The starting design was an antibody Fv set against an HTH crp-type domain-containing protein from Gammaproteobacteria. All structures and binding outcomes described here were computed, not measured.

Target: MIALLEDVTFSAIDTRLSKVLLAEESGIITLTHQELATKLGSAREVISRHLKRFEAYGWVSLNRGTVTLLDTEALGKIADKH

Starting design: VH: EVQLVQSGAEVKKPGESLRISCKGSGYTFTYVIFSWVRQMPGKGLEWMGRIPLHNSLTNYSPSFQGHVTLSADKSISTAYLQWSSLKASDTAIYYCARTVYVDDILQESWGQGTLVTVSS VL: DIQMTQSPSSLSASVGDRVTITCRASQSIMDDLNWYQQKPGKAPKLLIYATDYLQSGVPSRFSGRLSGTDFTLTISSLQPEDFATYYCQQDFGPTRTFGQGTKVEIK

The predicted pose of the binder on its target:
Amino acid sequence: MIALLEDVTFSAIDTRLSKVLLAEESGIITLTHQELATKLGSAREVISRHLKRFEAYGWVSLNRGTVTLLDTEALGKIADKH
Amino acid sequence: EVQLVQSGAEVKKPGESLRISCKGSGYTFTYVIFSWVRQMPGKGLEWMGRIPLHNSLTNYSPSFQGHVTLSADKSISTAYLQWSSLKASDTAIYYCARTVYVDDILQESWGQGTLVTVSS
Amino acid sequence: DIQMTQSPSSLSASVGDRVTITCRASQSIMDDLNWYQQKPGKAPKLLIYATDYLQSGVPSRFSGRLSGTDFTLTISSLQPEDFATYYCQQDFGPTRTFGQGTKVEIK
């Protein structure tokens, strides 16, 4: 029997954002959303939207001026996708 | 389309515990979010909190923090809403919703609601 | 906590009318505003997310906009199936907050 599976597909921005976040060994990123956008060659609004999704999935916590990693295993899996 | 099925109506007394459930149907997403919404009789919608199925790292509305517990069992694609001690003011319909982002597009499904009646 | 103030609380309209519902947040929420429709005895239904993105299957007579501090939901030509209660919802922070709702009734 073949079960139908629907999986979440991630954009290149998700993969690249995950890699940048994981590069910080402490798990606390002090870059602003604009600084992240600049680093990724994207608009601030786009990065803010993707970070909000990561927060909704419980992968990060968003505070004023910081991004705190909560689920590095999930972020690692996203970072490895192509 | 995936359908959410919530557990049946409950009649309880103040001080009793309760857990209600919300189960997704046959399709499985790796990363899905369940949310709970309260609607008191004749009133509007109140967002209670959310729980990602995969890791259970929950966010609560301040109004419900400490009063309810959200939990999930990813092996059966089920989210739970739990009270350790019900109050009469908990009488309401409780909806669950399931949210997923597919290729940056938000998709959201809702359960049919669970009526909880708490009376002396 | 972010409060959402919705107006009017109710309105009466006829089929074919243009209907506008307004929502304001107690602080800036960027474009993180959703609109929901709820009919009596039914679960809410997402109509619009991120201010102006229509959910799949939602008719094009529904639109959303942000102008100044006001988020608006507009129904360009009201249909019989549009008589319902409408809620705005902010999802800017880690939590969400609904407005108090607007009941759209047959005149």

Residues are numbered sequentially along each chain, and binder residues are marked heavy or light. Heavy Y31, I33, P52 and Y101 gathered around target Y57, with heavy Y31 also reaching target F10, W59 and A74. Nearby, heavy D104 formed a salt bridge with target R53, and light D32 and D91 both paired with target K52. This design was the first running best.

## Round 1

Once heavy F29S, light D91N and light P94A were introduced, the predicted interaction weakened, and the starting design stayed. The serine lost slight contact with target E6 and V8, while the alanine gained a backbone hydrogen bond to target E55. The asparagine traded the salt bridge with target K52 for a backbone hydrogen bond, a plausible cost, though the three effects could not be separated.

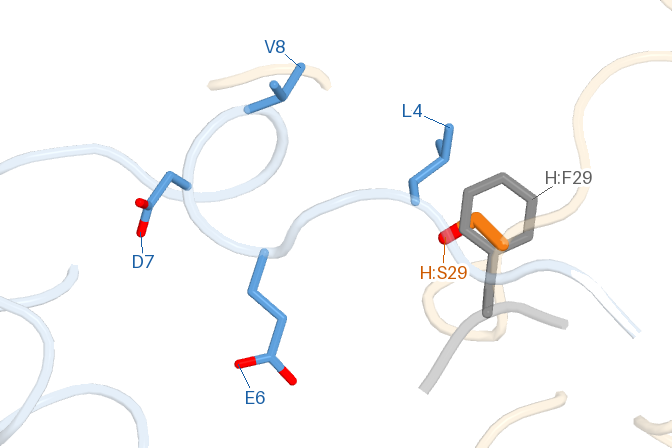
Heavy F29S near target E6 and V8, with the old side chain gray, the new one orange and target residues blue. Throughout, dashed lines are the polar contacts of just the one model drawn; the description keeps to bonds found in a majority of the models.

## Round 2

Heavy Y101P greatly impaired predicted binding and was discarded. The tyrosine had packed against target R53 and Y57 and made a backbone hydrogen bond to the latter. Proline has neither an aromatic ring nor a backbone NH, and either loss may explain why no reliable pose emerged.

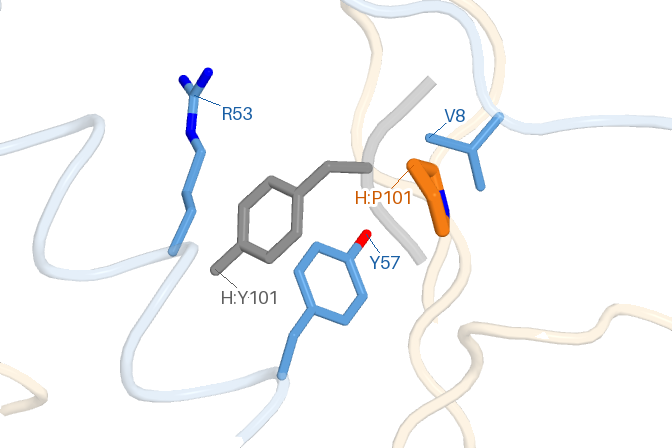
Heavy Y101P, laid onto the earlier pose, beside target R53 and Y57.

## Round 3

Put simply, heavy Y31F was predicted to make the binder stick more tightly, and it became the running best. Phenylalanine kept the packing on target F10, Y57, W59 and A74, adding contact with target E6 and a backbone hydrogen bond to target Y57. This largely nonpolar patch probably suited a ring with no hydroxyl to bury.

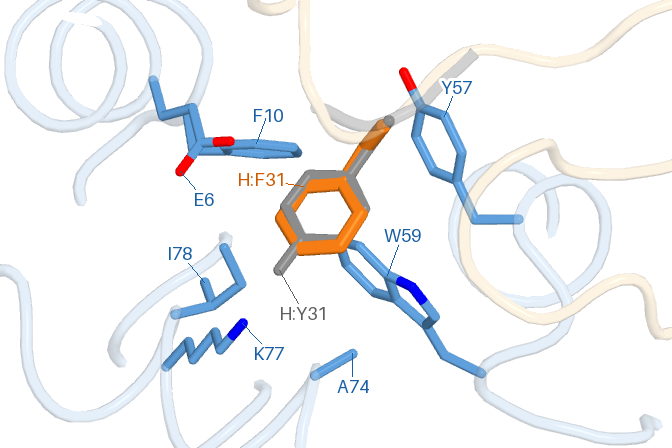
Heavy Y31F among target E6, F10, Y57, W59 and A74.

## Round 4

Heavy T30N was a setback for predicted binding and was dropped. Threonine had packed against target E6 and hydrogen bonded to it, whereas asparagine only grazed target D7. Although both are polar, the short, branched threonine apparently placed its donor better.

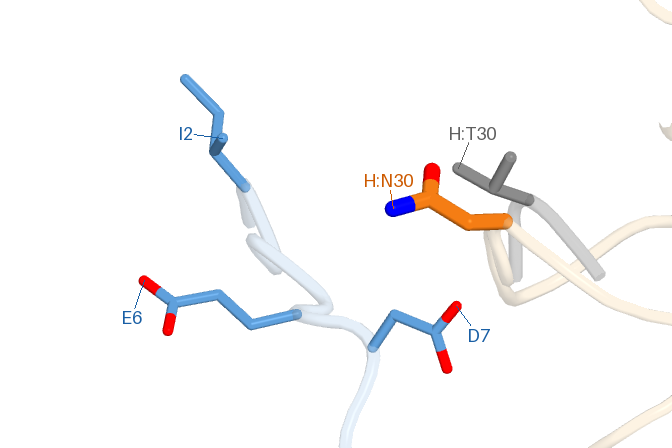
Heavy T30N near target E6 and D7.

## Round 5

With heavy Y27V, D103L and D104W, the modelled complex seemed far more loosely bound, and none was kept. Heavy Y27 had only brushed target L5, but heavy D103 had bonded backbone to backbone with target T9, and heavy D104 had paired with target R53. Exchanging two acids for hydrophobic residues may have spoiled this polar edge, though no credible pose remained to show it.

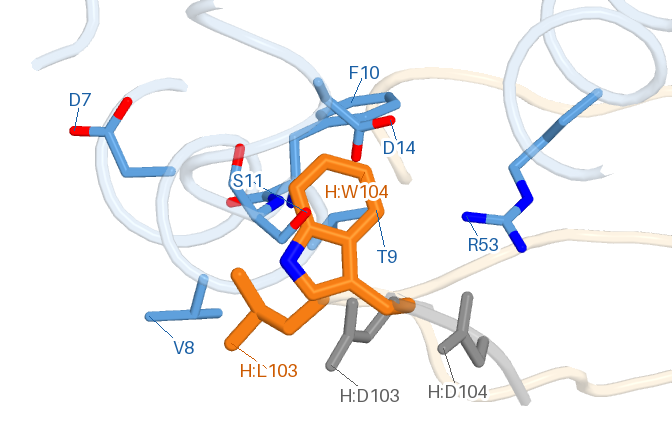
Heavy D104W and D103L, laid onto the earlier pose, near target T9, D14 and R53.

## Round 6

Once heavy F31Y, heavy D104Q and light P94K were in the sequence, expected affinity was much lower, and the variant, whose pose was uncertain, was rejected. Restoring tyrosine alone would merely have recreated the starting design, so the other mutations probably contributed. Glutamine removed the charge facing target R53, and lysine replaced a proline that had grazed target E55.

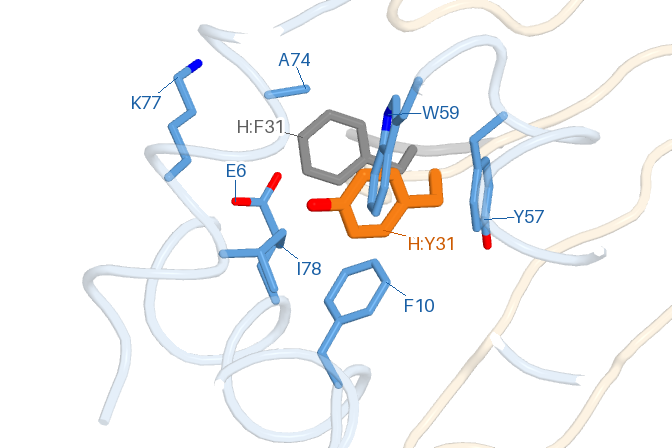
Heavy F31Y, laid onto the earlier pose, among target F10, Y57 and W59.

## Round 7

When heavy Y101G was introduced, the predicted interaction weakened sharply, leaving no dependable pose and the running best unchanged. Glycine retains a backbone NH but offers no side chain to target R53 and Y57. Together with the proline result, this suggested that the tyrosine's packing mattered, although glycine may also have loosened the loop.

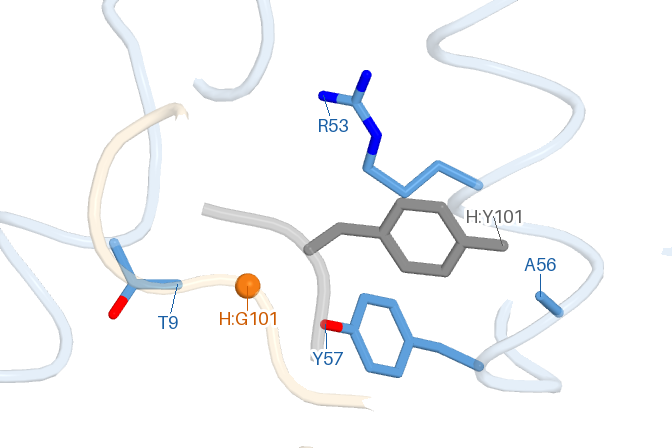
Heavy Y101G, laid onto the earlier pose, beside target R53, A56 and Y57.

## Round 8

Heavy N55F severely impaired computed binding and was not retained. The asparagine had hydrogen bonded to target D71 and the backbone of target Y57. A phenyl ring can make neither bond and needs more room, which may be why the binder could not be placed with confidence.

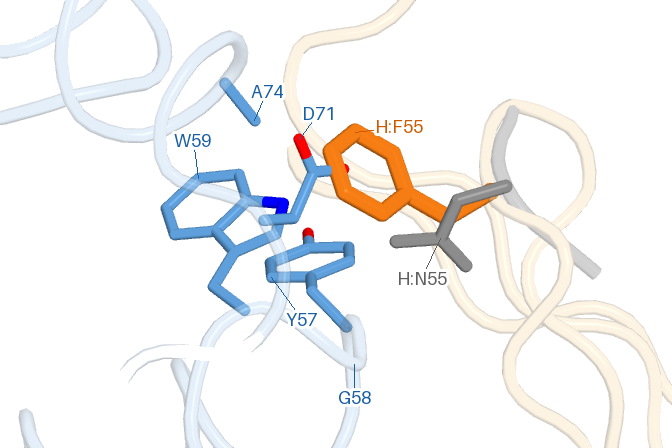
Heavy N55F, laid onto the earlier pose, near target Y57, G58 and D71.

## Round 9

Heavy Y27W, heavy L106M and light F92A together were predicted to make the binder stick more tightly, giving a new running best. Neither the tryptophan nor the methionine steadily touched the target, and the alanine grazed target K52 as its predecessor had. Elsewhere, heavy F31 reached target I78 and heavy N55 bonded to the backbone of target G58. The mutated residues' own contacts did not explain the gain.

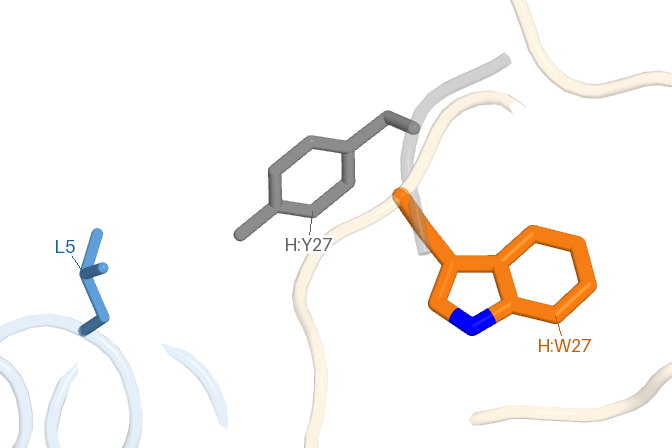
Heavy Y27W near target L5.

## Round 10

Introduced into this binder, heavy F29L, light I29V and light M30E improved predicted binding and were carried forward. The leucine packed on target L5, where phenylalanine had only brushed target T9, and the valine made no steady contact. The methionine had rested against target E45, whereas glutamate formed a salt bridge with target R44. Both new contacts were chemically well matched, but neither was tested alone.

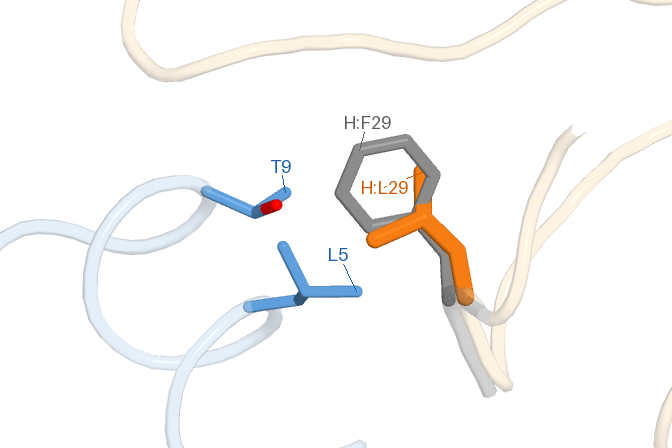
Heavy F29L beside target L5 and T9.

## Round 11

With heavy Y101D, the modelled complex seemed much more loosely bound, so the tyrosine stayed. Aspartate gained a salt bridge with target R53 and kept the backbone hydrogen bond to target Y57, but no longer packed against that residue. Like proline and glycine, it lacked the aromatic ring, for which an added charge pair was apparently no substitute.

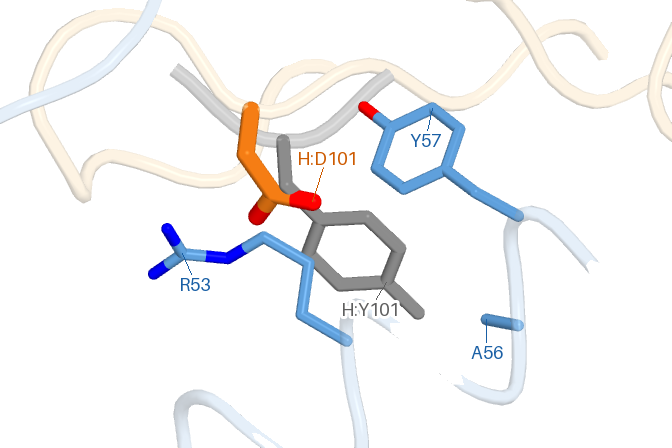
Heavy Y101D beside target R53, A56 and Y57.

## Round 12

Once heavy D103E was in the sequence, expected affinity was about the same, and the running best stood. A backbone hydrogen bond to target R53 disappeared, but the backbone pairing with target T9 survived. Because that pairing did not involve the side chain, a longer acid was probably easy to accommodate.

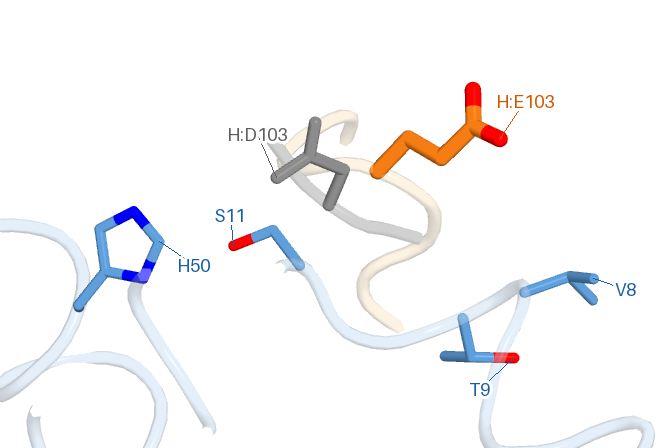
Heavy D103E near target T9, S11 and H50.

## Round 13

When light D91K was introduced, the predicted interaction weakened, and the mutation was dropped. Aspartate had held target K52 through a salt bridge and a backbone hydrogen bond, while lysine made no lasting contact. Light E30 picked up a bridge to target K52, seemingly without making up the loss. As in round 1, removing this acid accompanied a poorer result.

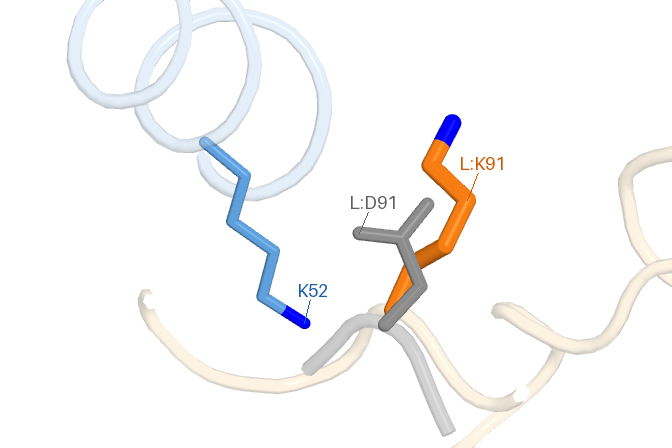
Light D91K near target K52.

## Round 14

Heavy F31M, I33Q and P52T greatly impaired predicted binding and were discarded. The pose shifted, and methionine touched target L4 and Y57 while losing target F10, W59 and A74. Glutamine kept target A56 but lost Y57, and threonine only skimmed that stretch. The close nonpolar fit around target Y57 seemed to have unravelled, with no single mutation identifiable as the cause.

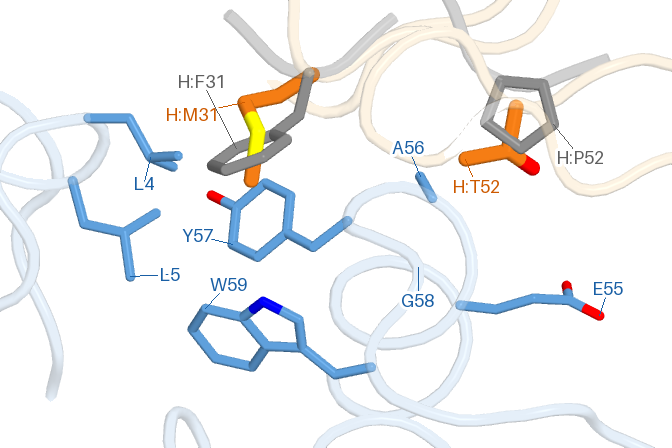
Heavy F31M and P52T, with the old binder laid onto the new pose, near target L4, A56, Y57 and W59.

## Round 15

Put simply, light P94G was predicted to make the binder stick less tightly, so proline remained. Its ring had packed on target E55, which glycine scarcely reached. The smaller contact and a more flexible loop could both have contributed.

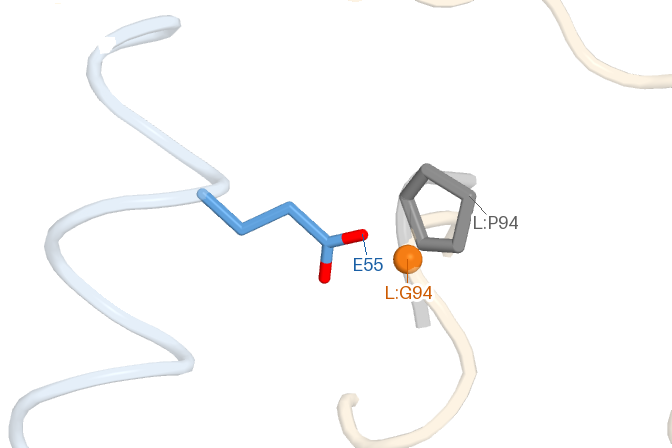
Light P94G beside target E55.

## Round 16

Heavy F31V, P52V and V100I were a major setback for predicted binding and were not kept. All three original residues had met target Y57, though heavy V100 did so only lightly. The replacements were all hydrophobic, yet no convincing pose formed, suggesting that shape mattered here as well.

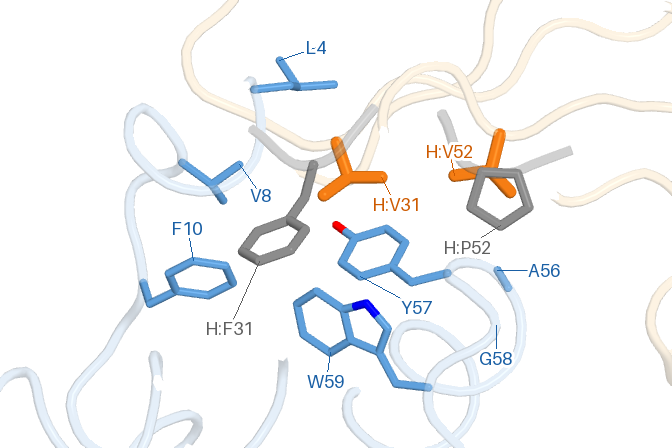
Heavy F31V and P52V near target F10, Y57 and W59.

## Round 17

With heavy F31L, the modelled complex seemed far more loosely bound, and phenylalanine stayed. Leucine still packed on target F10, Y57 and W59 and added V8, but lost E6 and A74. The hydrogen bonds from heavy T30 to target E6 and from heavy D103 to target T9 also vanished. A flat ring probably filled the patch in a way that kept neighbouring contacts aligned.

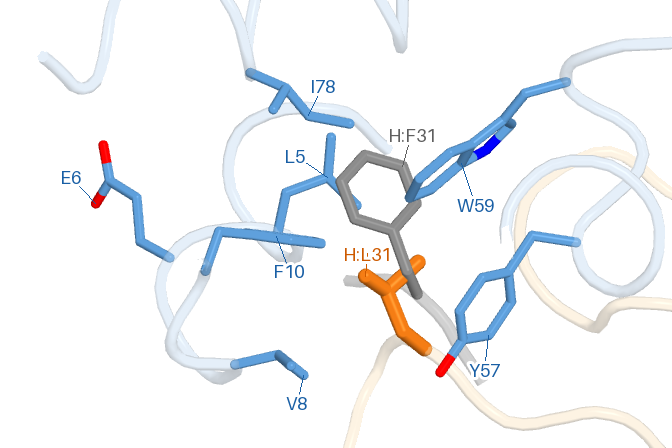
Heavy F31L among target V8, F10, Y57 and W59.

## Round 18

Once heavy I33P, heavy D104N and light D32I were in the sequence, expected affinity was much lower, and the variant was rejected without a trustworthy pose. It gave up the isoleucine that packed on target A56 and Y57, along with acids that paired with target R53 and K52. Any of these losses could have contributed.

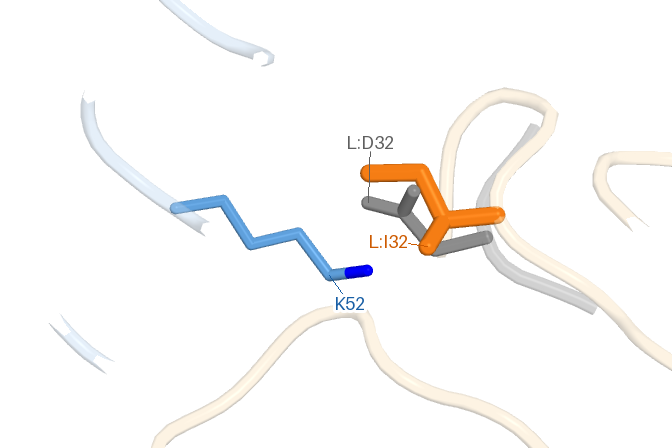
Light D32I, laid onto the earlier pose, beside target K52.

## The resulting design

The overall best came from round 10, carrying heavy Y27W, F29L, Y31F and L106M with light I29V, M30E and F92A. It had a confidently modelled interface and was predicted to bind far better than the starting design.

Final design: VH: EVQLVQSGAEVKKPGESLRISCKGSGWTLTFVIFSWVRQMPGKGLEWMGRIPLHNSLTNYSPSFQGHVTLSADKSISTAYLQWSSLKASDTAIYYCARTVYVDDIMQESWGQGTLVTVSS VL: DIQMTQSPSSLSASVGDRVTITCRASQSVEDDLNWYQQKPGKAPKLLIYATDYLQSGVPSRFSGRLSGTDFTLTISSLQPEDFATYYCQQDAGPTRTFGQGTKVEIK

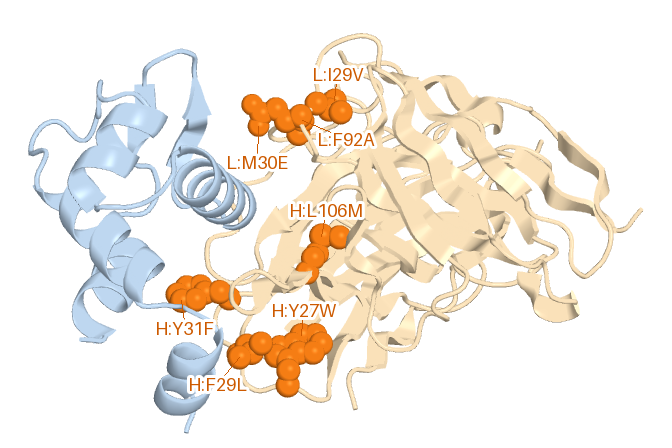
The whole final complex, with the target pale blue, the binder pale orange and side chains that differ from the start as orange spheres.

The predictions favored aromatic packing around target Y57, with phenylalanine at heavy 31 also covering target F10 and W59, and tyrosine at heavy 101 also covering target R53. Compact nonpolar residues at heavy 33 and 52 completed this core. Around it, they favored threonine at heavy 30 for target E6, asparagine at heavy 55 for target D71 and the nearby backbone, and proline at light 94 against target E55. Heavy 103 accepted either acid while pairing with the backbone of target T9.

The target's basic residues were best met by acids, most clearly light D91 at target K52. Light D32 at target K52, heavy D104 at target R53 and light E30 at target R44 fitted that pattern, though, like heavy L29 against target L5, they were tested only in combinations. The changes to avoid, by these predictions, were removing either central aromatic ring, putting a bulky nonpolar group at heavy 55, and placing a positive charge opposite target K52.